The target is a bacterial Nudix hydrolase domain-containing protein.

Target sequence: MQPNRIRPLAIGVFRHDSRILVFEGCDPVTQQTFYRPPGGGIEFGEYGHQALAREIREEIGAEIDGVCYLGTLENIFTLNGRPGHEIVRVYAASFVAQAFYERPEFDGREDDGSRFRCLWQPLAAFVTGQARLVPEELLALLGQGAGHVA

Starting minibinder sequence: EELTADARELLRILEDFEAGRIDAAEARRRLVEFAGGRSDTVLVRLLRARRVRRAYYRVMRALRRQ

Modelled complex:
Amino acid sequence: MQPNRIRPLAIGVFRHDSRILVFEGCDPVTQQTFYRPPGGGIEFGEYGHQALAREIREEIGAEIDGVCYLGTLENIFTLNGRPGHEIVRVYAASFVAQAFYERPEFDGREDDGSRFRCLWQPLAAFVTGQARLVPEELLALLGQGAGHVA
Amino acid sequence: EELTADARELLRILEDFEAGRIDAAEARRRLVEFAGGRSDTVLVRLLRARRVRRAYYRVMRALRRQ
């Protein structure tokens, strides 16, 4: 059993009109559905924007551009009964290929080959609490500062 | 802290729920109605105000337990 670690992550906020791209997850213990932007772990020797580009390529099969740093969040949580602790670098980004903006949903893949559903979810659904966006403070980050894209 | 009219309206919904003046179902209905005439940019920017943001996350966590 490996000791618990603080994981550095990079996630991308992709915007299409009033929607952002998220993947849908479900905690099997609590049965709660949650939504998170795509991305993943930052590897040794990698800048966050490099990790984002690599993870989007691996998960979605897409090239990105227009990467802009938005901020960093701490995420401390329980998932599947296990503790999690992440330092999350958050970027705005765009897909190079327009096809990704033309589909309301599409599949992504994890490193282990499992599939997850990606969808363009309206920001209003997160503001009203109809859908849960994680990391928890991400929504507020999108609303902060003149330099942030929301 | 100086609040916009939209921020005051959102805060009233949140505080009414926290005070027990409205229940979770009514709070959810009012939040949907509040959001439905406003752009997502406006909605997300309301969380800039610290008082609104703090109440918002308290209420969101509480609504998830319902």

Every structure and every statement about binding here comes from computational prediction, not from measurement.

## Variant 1: Val44Tyr/Arg48Thr

Making Val44Tyr/Arg48Thr in helix 3 of the starting binder, the first baseline, is predicted to diminish binding sharply. Val44 sits against the target's Leu123, Leu139, Leu142 and Gly143. The larger tyrosine hydrogen-bonds to target Arg15 but leaves Leu139 and Gly143, while Thr48 loses the arginine's hydrogen bond to the Gly143 backbone. A ring may fit poorly at 44, though either mutation could be responsible. Neither is kept.

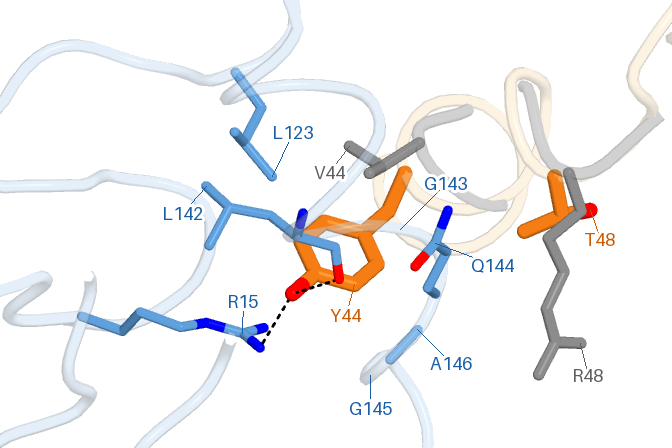
Val44Tyr/Arg48Thr near target Arg15, Leu123, Leu142 and Gly143, with old side chains in gray, new ones in orange and target residues in blue. Dashes in these pictures mark polar contacts in a single prediction; only those that persist from model to model count as bonds in the text.

## Variant 2: Val44Ile/Ala55Leu

With Val44Ile/Ala55Leu, predicted affinity rises. Isoleucine adds one carbon to valine and keeps its branched, nonpolar shape, which plausibly suits the target's Leu142 and Gly143. Yet it no longer meets Leu123 or Leu139, and position 55, in binder helix 4, has no lasting target contact as either residue. The contacts therefore do not explain the gain. This variant becomes the baseline.

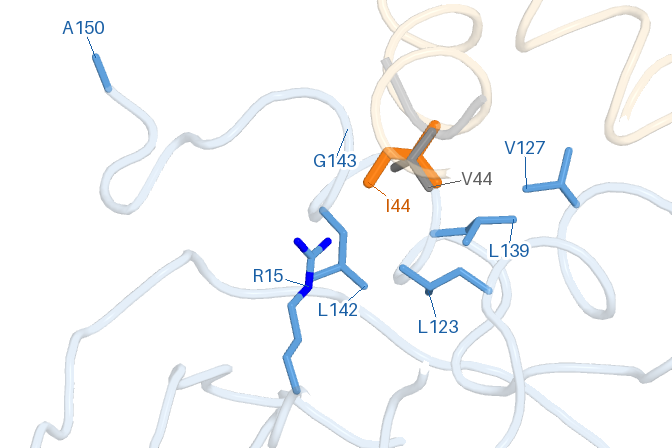
Val44Ile among target Leu123, Leu139, Leu142 and Gly143.

## Variant 3: Arg45Lys/Arg61Gln

The predicted effect of Arg45Lys/Arg61Gln is negative. Binder Arg45 only grazes target Gly143, so little is given up when lysine makes no contact. Arg61, in helix 4, forms a salt bridge with target Glu136 that neutral glutamine cannot replace. This is the likelier cost, and a new salt bridge from binder Asp40 to target Arg15 apparently does not offset it. The baseline stands.

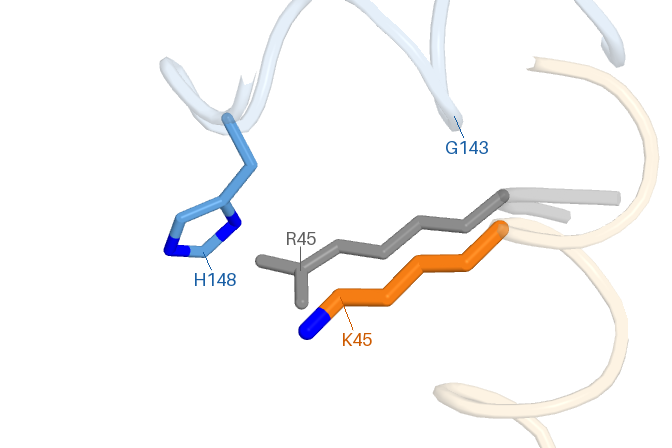
Arg45Lys beside target Gly143 and His148.

## Variant 4: Leu10Phe/Asp40Tyr

Leu10Phe/Asp40Tyr is predicted to boost binding. In binder helix 1, Phe10 reaches target Val127, which leucine did not engage. In helix 3, Tyr40 keeps the aspartate's contacts with target Ser18 and Leu123 and adds Arg15 and Ile20. An aromatic ring can lie against both aliphatic side chains and arginine, so it probably suits this mixed surface. The credit cannot be divided, and both mutations enter the baseline.

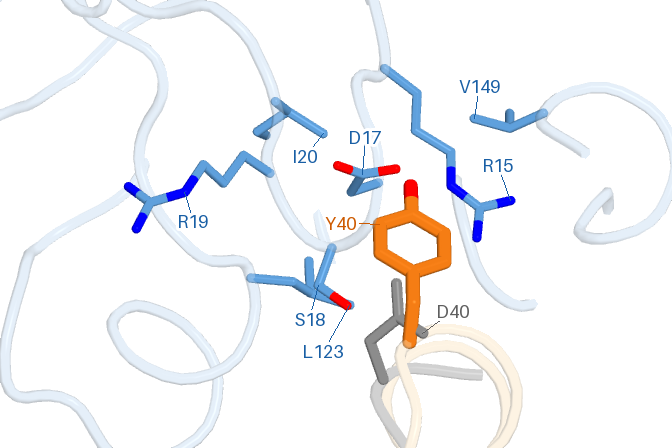
Asp40Tyr with target Arg15, Ser18, Ile20 and Leu123.

## Variant 5: Ala35Ser/Tyr40Gln

Predicted affinity falls with Ala35Ser/Tyr40Gln. Ala35, in binder helix 2, rests against target Ala124, whereas the more polar serine merely brushes Thr128. Gln40 retains only target Ser18, giving up Arg15, Ile20 and Leu123. Both mutations remove nonpolar contact, which probably accounts for the decline, and both are discarded.

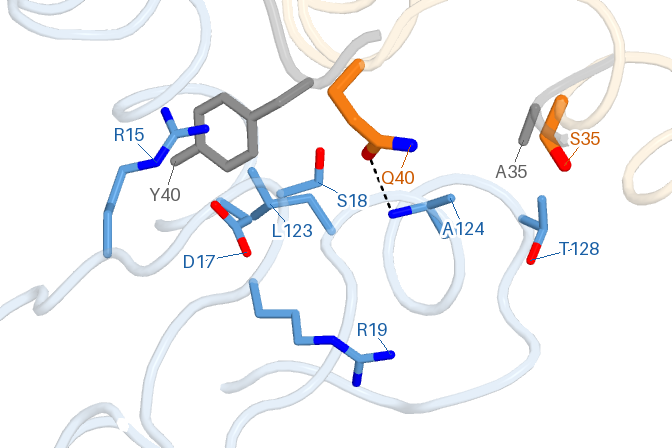
Ala35Ser/Tyr40Gln near target Arg15, Ser18, Leu123, Ala124 and Thr128.

## Variant 6: Leu47Tyr/Arg48Phe

For Leu47Tyr/Arg48Phe, the predicted effect is strongly negative. Tyr47 meets the same target residues as leucine, Leu139 and Ala140. The clearer change is at binder position 48, where phenylalanine cannot reproduce the arginine's hydrogen bond to the target Gly143 backbone and hardly reaches that residue. A rigid, nonpolar ring may be ill suited to exposed backbone. The baseline is unchanged.

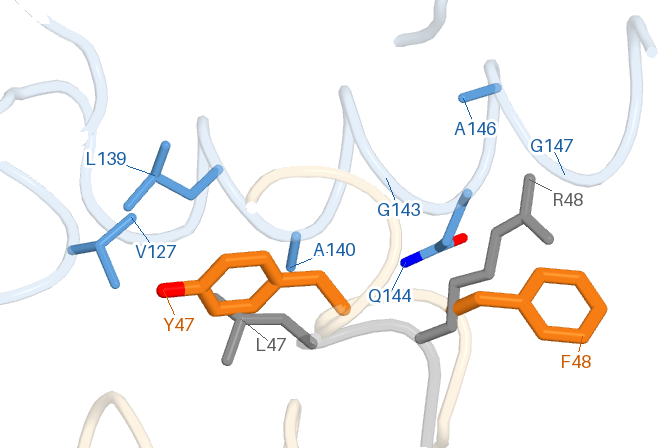
Leu47Tyr/Arg48Phe facing target Leu139, Ala140, Gly143 and Gln144.

## Variant 7: Phe10Tyr/Arg48Gln

Phe10Tyr/Arg48Gln is predicted to boost binding. Tyr10 keeps the ring against target Val127 and adds a hydrogen bond to that residue's backbone. Gln48 bonds to the backbone of target Ala140 instead of Gly143, and lies along Gly143 and Gln144.

Meanwhile, binder Tyr56 and Tyr57 lose their bonds to the target's Val127 and Ala140 backbones, respectively. The new side chains thus take over existing partners, perhaps with better geometry. The pair is carried into the baseline.

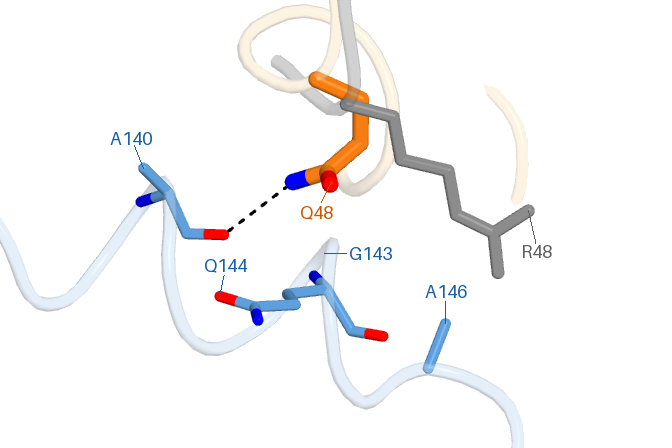
Arg48Gln alongside target Ala140, Gly143 and Gln144.

## Variant 8: Tyr40Phe/Tyr56Asn

Tyr40Phe/Tyr56Asn makes predicted affinity fall steeply. Phe40 preserves the contacts with target Arg15, Ser18 and Leu123 and adds Ile20, so suspicion falls mainly on position 56. There, tyrosine hydrogen-bonds to the target Phe126 backbone and leans on Leu139. The shorter asparagine bonds to the Val127 backbone but leaves Leu139, suggesting that a hydrogen bond cannot substitute for the ring's bulk. Neither mutation is retained.

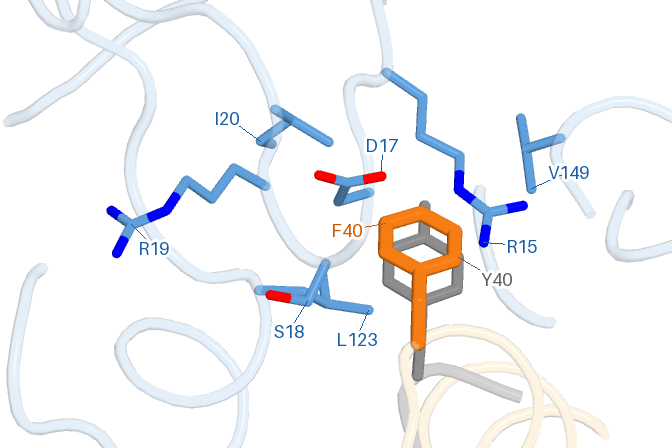
Tyr40Phe with target Arg15, Ser18, Ile20 and Leu123.

## Variant 9: Leu46Tyr/Arg64Tyr

The predicted effect of Leu46Tyr/Arg64Tyr is large and negative. Binder Leu46 is marginal to the interface, and tyrosine there has no stable target partner. In this baseline, Arg64 forms a salt bridge with target Glu136, despite lying near the like-charged Arg132. Tyr64 touches target Gly129, Ala131 and Arg132 but loses the bridge, which may matter more than relieving the repulsion. The baseline stays.

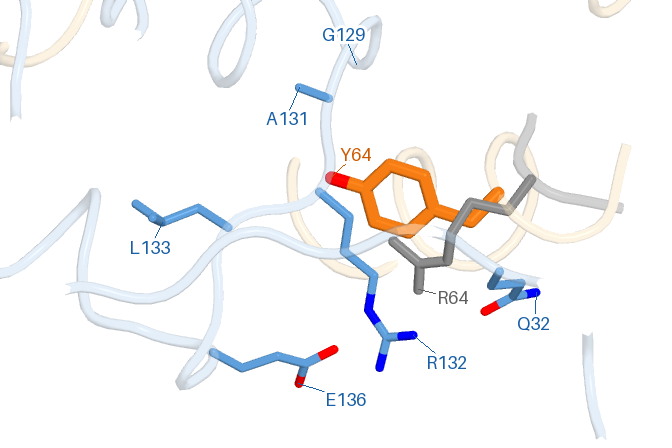
Arg64Tyr near target Gly129, Ala131, Arg132 and Glu136.

## Variant 10: Leu31Ala/Tyr40Lys

Leu31Ala/Tyr40Lys is predicted to diminish binding greatly. Ala31, in helix 2, still touches target Thr128, though with a much smaller side chain. Lys40 keeps only target Ser18, losing Arg15 and Leu123, and brings positive charge into the neighborhood of Arg15. Reduced nonpolar contact and charge repulsion are both plausible causes. The variant is set aside.

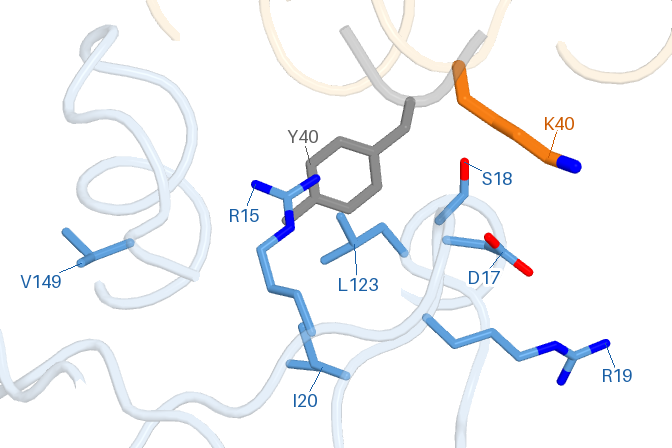
Tyr40Lys beside target Arg15, Ser18 and Leu123.

## Variant 11: Arg45Leu/Met60Leu

With Arg45Leu/Met60Leu, predicted affinity falls markedly. Leu45 gains a contact with target Gly143, where arginine only skimmed Ala146. Binder Met60 spans target Thr128 and Gly129, but the shorter, branched leucine meets only Gly129. Binder Tyr57 also loses its hydrogen bond to the target Glu136 backbone. Methionine's reach may help seat helix 4, although these modest changes hardly explain so large a drop. Both mutations are dropped.

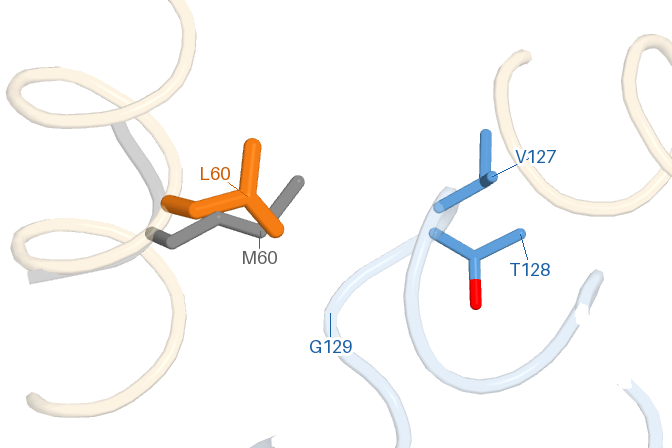
Met60Leu against target Val127, Thr128 and Gly129.

## Variant 12: Ile44Met/Arg64Asp

Ile44Met/Arg64Asp has a strongly negative predicted effect. Met44 keeps target Leu142 but loses Leu123. Aspartate at 64 might seem a good match for target Arg132, yet its short side chain makes only glancing contact with Arg132 and Gln32, and the salt bridge to Glu136 is gone. As in variant 9, that loss is a reasonable suspect, though position 44 may contribute. The baseline holds.

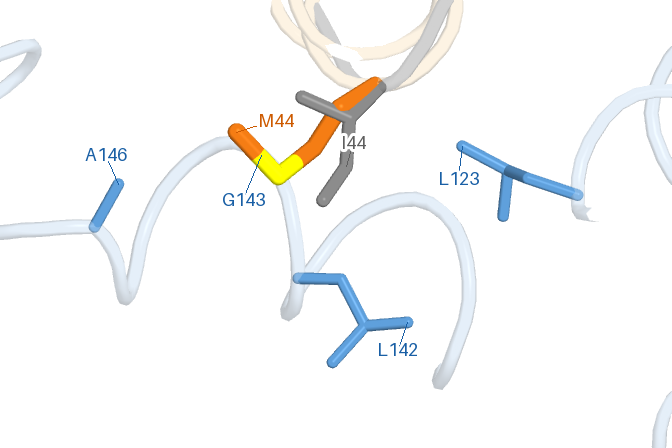
Ile44Met near target Leu123, Leu142 and Gly143.

## Variant 13: Tyr40Arg/Leu47Arg

Tyr40Arg/Leu47Arg is predicted to diminish binding severely. The binder cannot be placed reliably on the target, so no new contacts can be read. In the baseline, Tyr40 covers target Arg15, Ser18 and Leu123, and Leu47 covers Leu139 and Ala140. Putting positive charges on these largely nonpolar patches is presumably costly, and neither arginine is adopted.

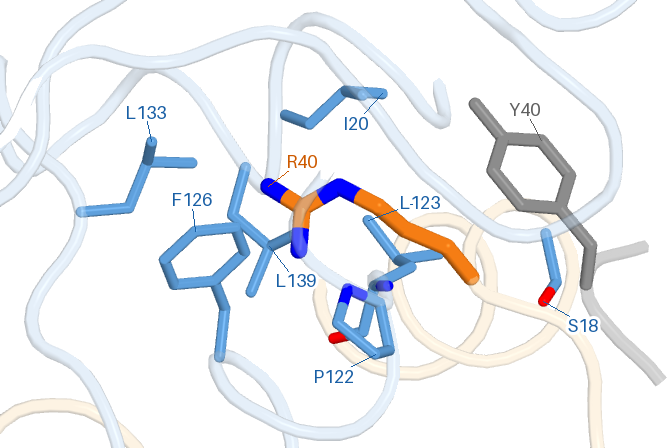
Tyr40Arg with target Ser18, Ile20 and Leu123, shown with the variant superimposed on the baseline's pose.

## Variant 14: Tyr40Arg/Tyr56Glu

Predicted affinity falls a long way with Tyr40Arg/Tyr56Glu, and the binding arrangement is again uncertain. Arg40 would sit near the target's like-charged Arg15, while Glu56 would replace the ring against target Leu139 with a carboxylate. Arg40 is common to this variant and the previous one, but each also alters another interface residue, so its own effect is unresolved. The baseline is kept.

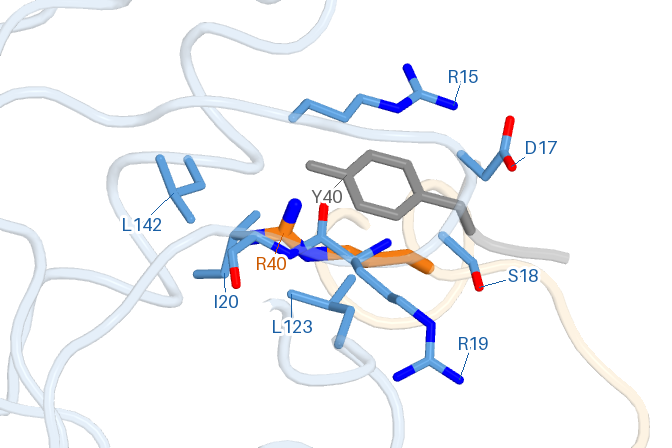
Tyr40Arg near target Arg15, Ser18 and Leu123, with the variant overlaid on the baseline's pose.

## Variant 15: Tyr10Trp/Val32Ala

For Tyr10Trp/Val32Ala, the predicted effect is sharply negative. Trp10 reproduces both the contact with target Val127 and the hydrogen bond to its backbone. Ala32, however, loses valine's hold on target Thr128 and Gln130, and binder Ala35 and Leu43 part from target Ala124. Shortening position 32 may unseat helix 2, although the bulkier tryptophan could also shift the fit. Neither change goes forward.

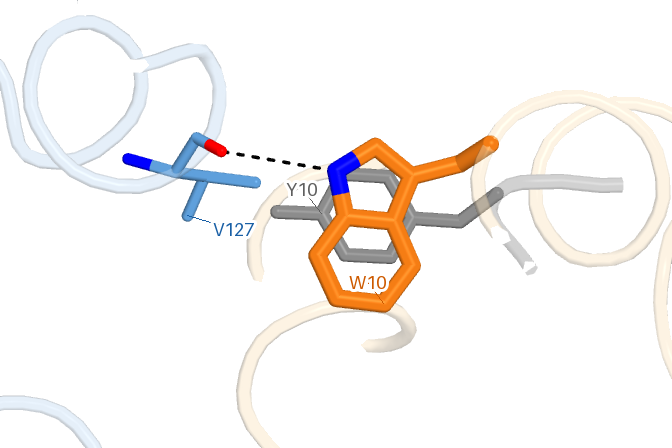
Tyr10Trp next to target Val127.

## Variant 16: Leu47Tyr/Gln66Arg

Leu47Tyr/Gln66Arg leaves predicted affinity essentially unchanged. Tyr47 keeps target Leu139 and trades Ala140 for Val127, while binder residue 66 stays off the interface. Binder Gln48 loses its hydrogen bond to the target Ala140 backbone without evident net cost. Tyrosine thus seems tolerated at 47, which points to Phe48 as the problem in variant 6, albeit on a different baseline. The current baseline remains.

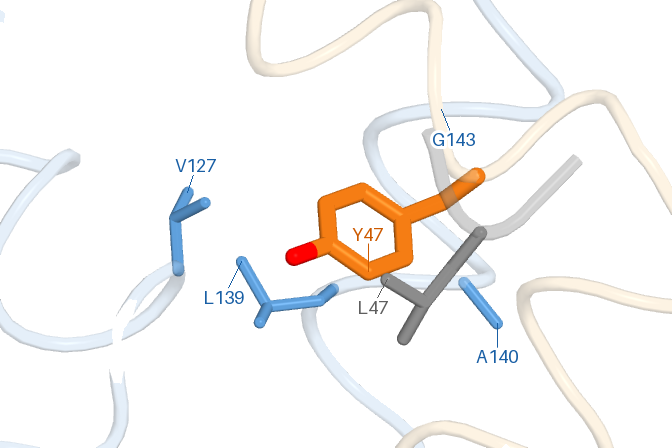
Leu47Tyr among target Val127, Leu139 and Ala140.

## Variant 17: Ile44Leu/Leu47Tyr

The predicted effect of Ile44Leu/Leu47Tyr is about neutral. Leu44 retains target Leu123 and Leu142 and adds Gly143, and Tyr47 again lies against Val127 and Leu139. Binder Gln48 moves its hydrogen bond from the target's Ala140 backbone to that of Gly143. Leucine and isoleucine, equal in size and similarly nonpolar, appear interchangeable at 44. The baseline is not replaced.

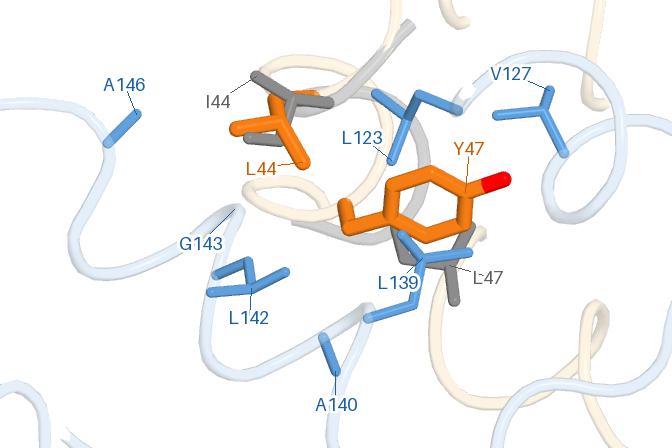
Ile44Leu/Leu47Tyr with target Leu123, Val127, Leu139, Leu142 and Gly143.

## What the predictions favor

The best design is variant 7, which differs from the start by Leu10Tyr/Asp40Tyr/Val44Ile/Arg48Gln/Ala55Leu. Its predicted binding is far stronger than the starting binder's, and its interface is modelled with confidence.

Final sequence: EELTADAREYLRILEDFEAGRIDAAEARRRLVEFAGGRSYTVLIRLLQARRVRRLYYRVMRALRRQ

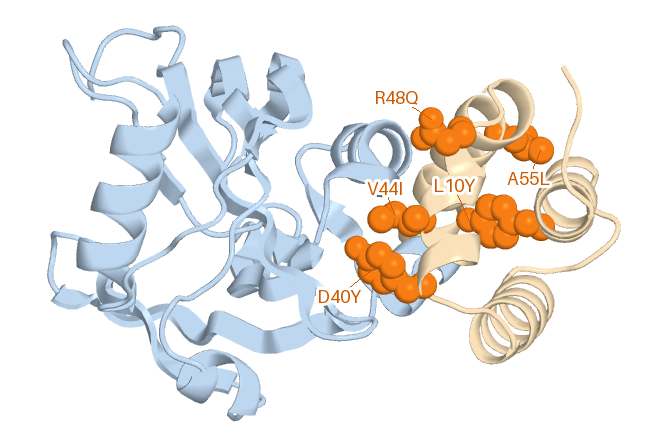
The final complex, with the target in pale blue, the binder in pale orange and side chains that differ from the start as orange spheres.

Because mutations come in pairs, preferences at single positions are inferences. The predictions favor a nonpolar center on binder helix 3: Leu43 against target Ala124 and Val127, a branched aliphatic residue at 44 against Leu123 and Leu142, and leucine or tyrosine at 47 against Leu139. Binder Leu31, Val32, Ala35 and Met60 extend this cover over the target's Ala124 and its Thr128 to Gln130 stretch.

Around that center, the predictions favor aromatic rings and hydrogen bonds to the target backbone. Binder Tyr40 covers target Arg15, Ser18 and Leu123, while Tyr10, Tyr56 and Tyr57 bond to the backbones of target Val127, Phe126 and Glu136, respectively. A long polar side chain such as glutamine suits position 48, and arginine on helix 4, at 64 in the final design, pairs with target Glu136.

The changes to avoid, as predicted, are glutamine or a positive charge at 40, a charge at 47 or 56, tyrosine or methionine at 44, and threonine or phenylalanine at 48. Shortening the side chains at 31, 32, 56 or 60 also appears unfavorable, as does giving up the salt bridge to target Glu136.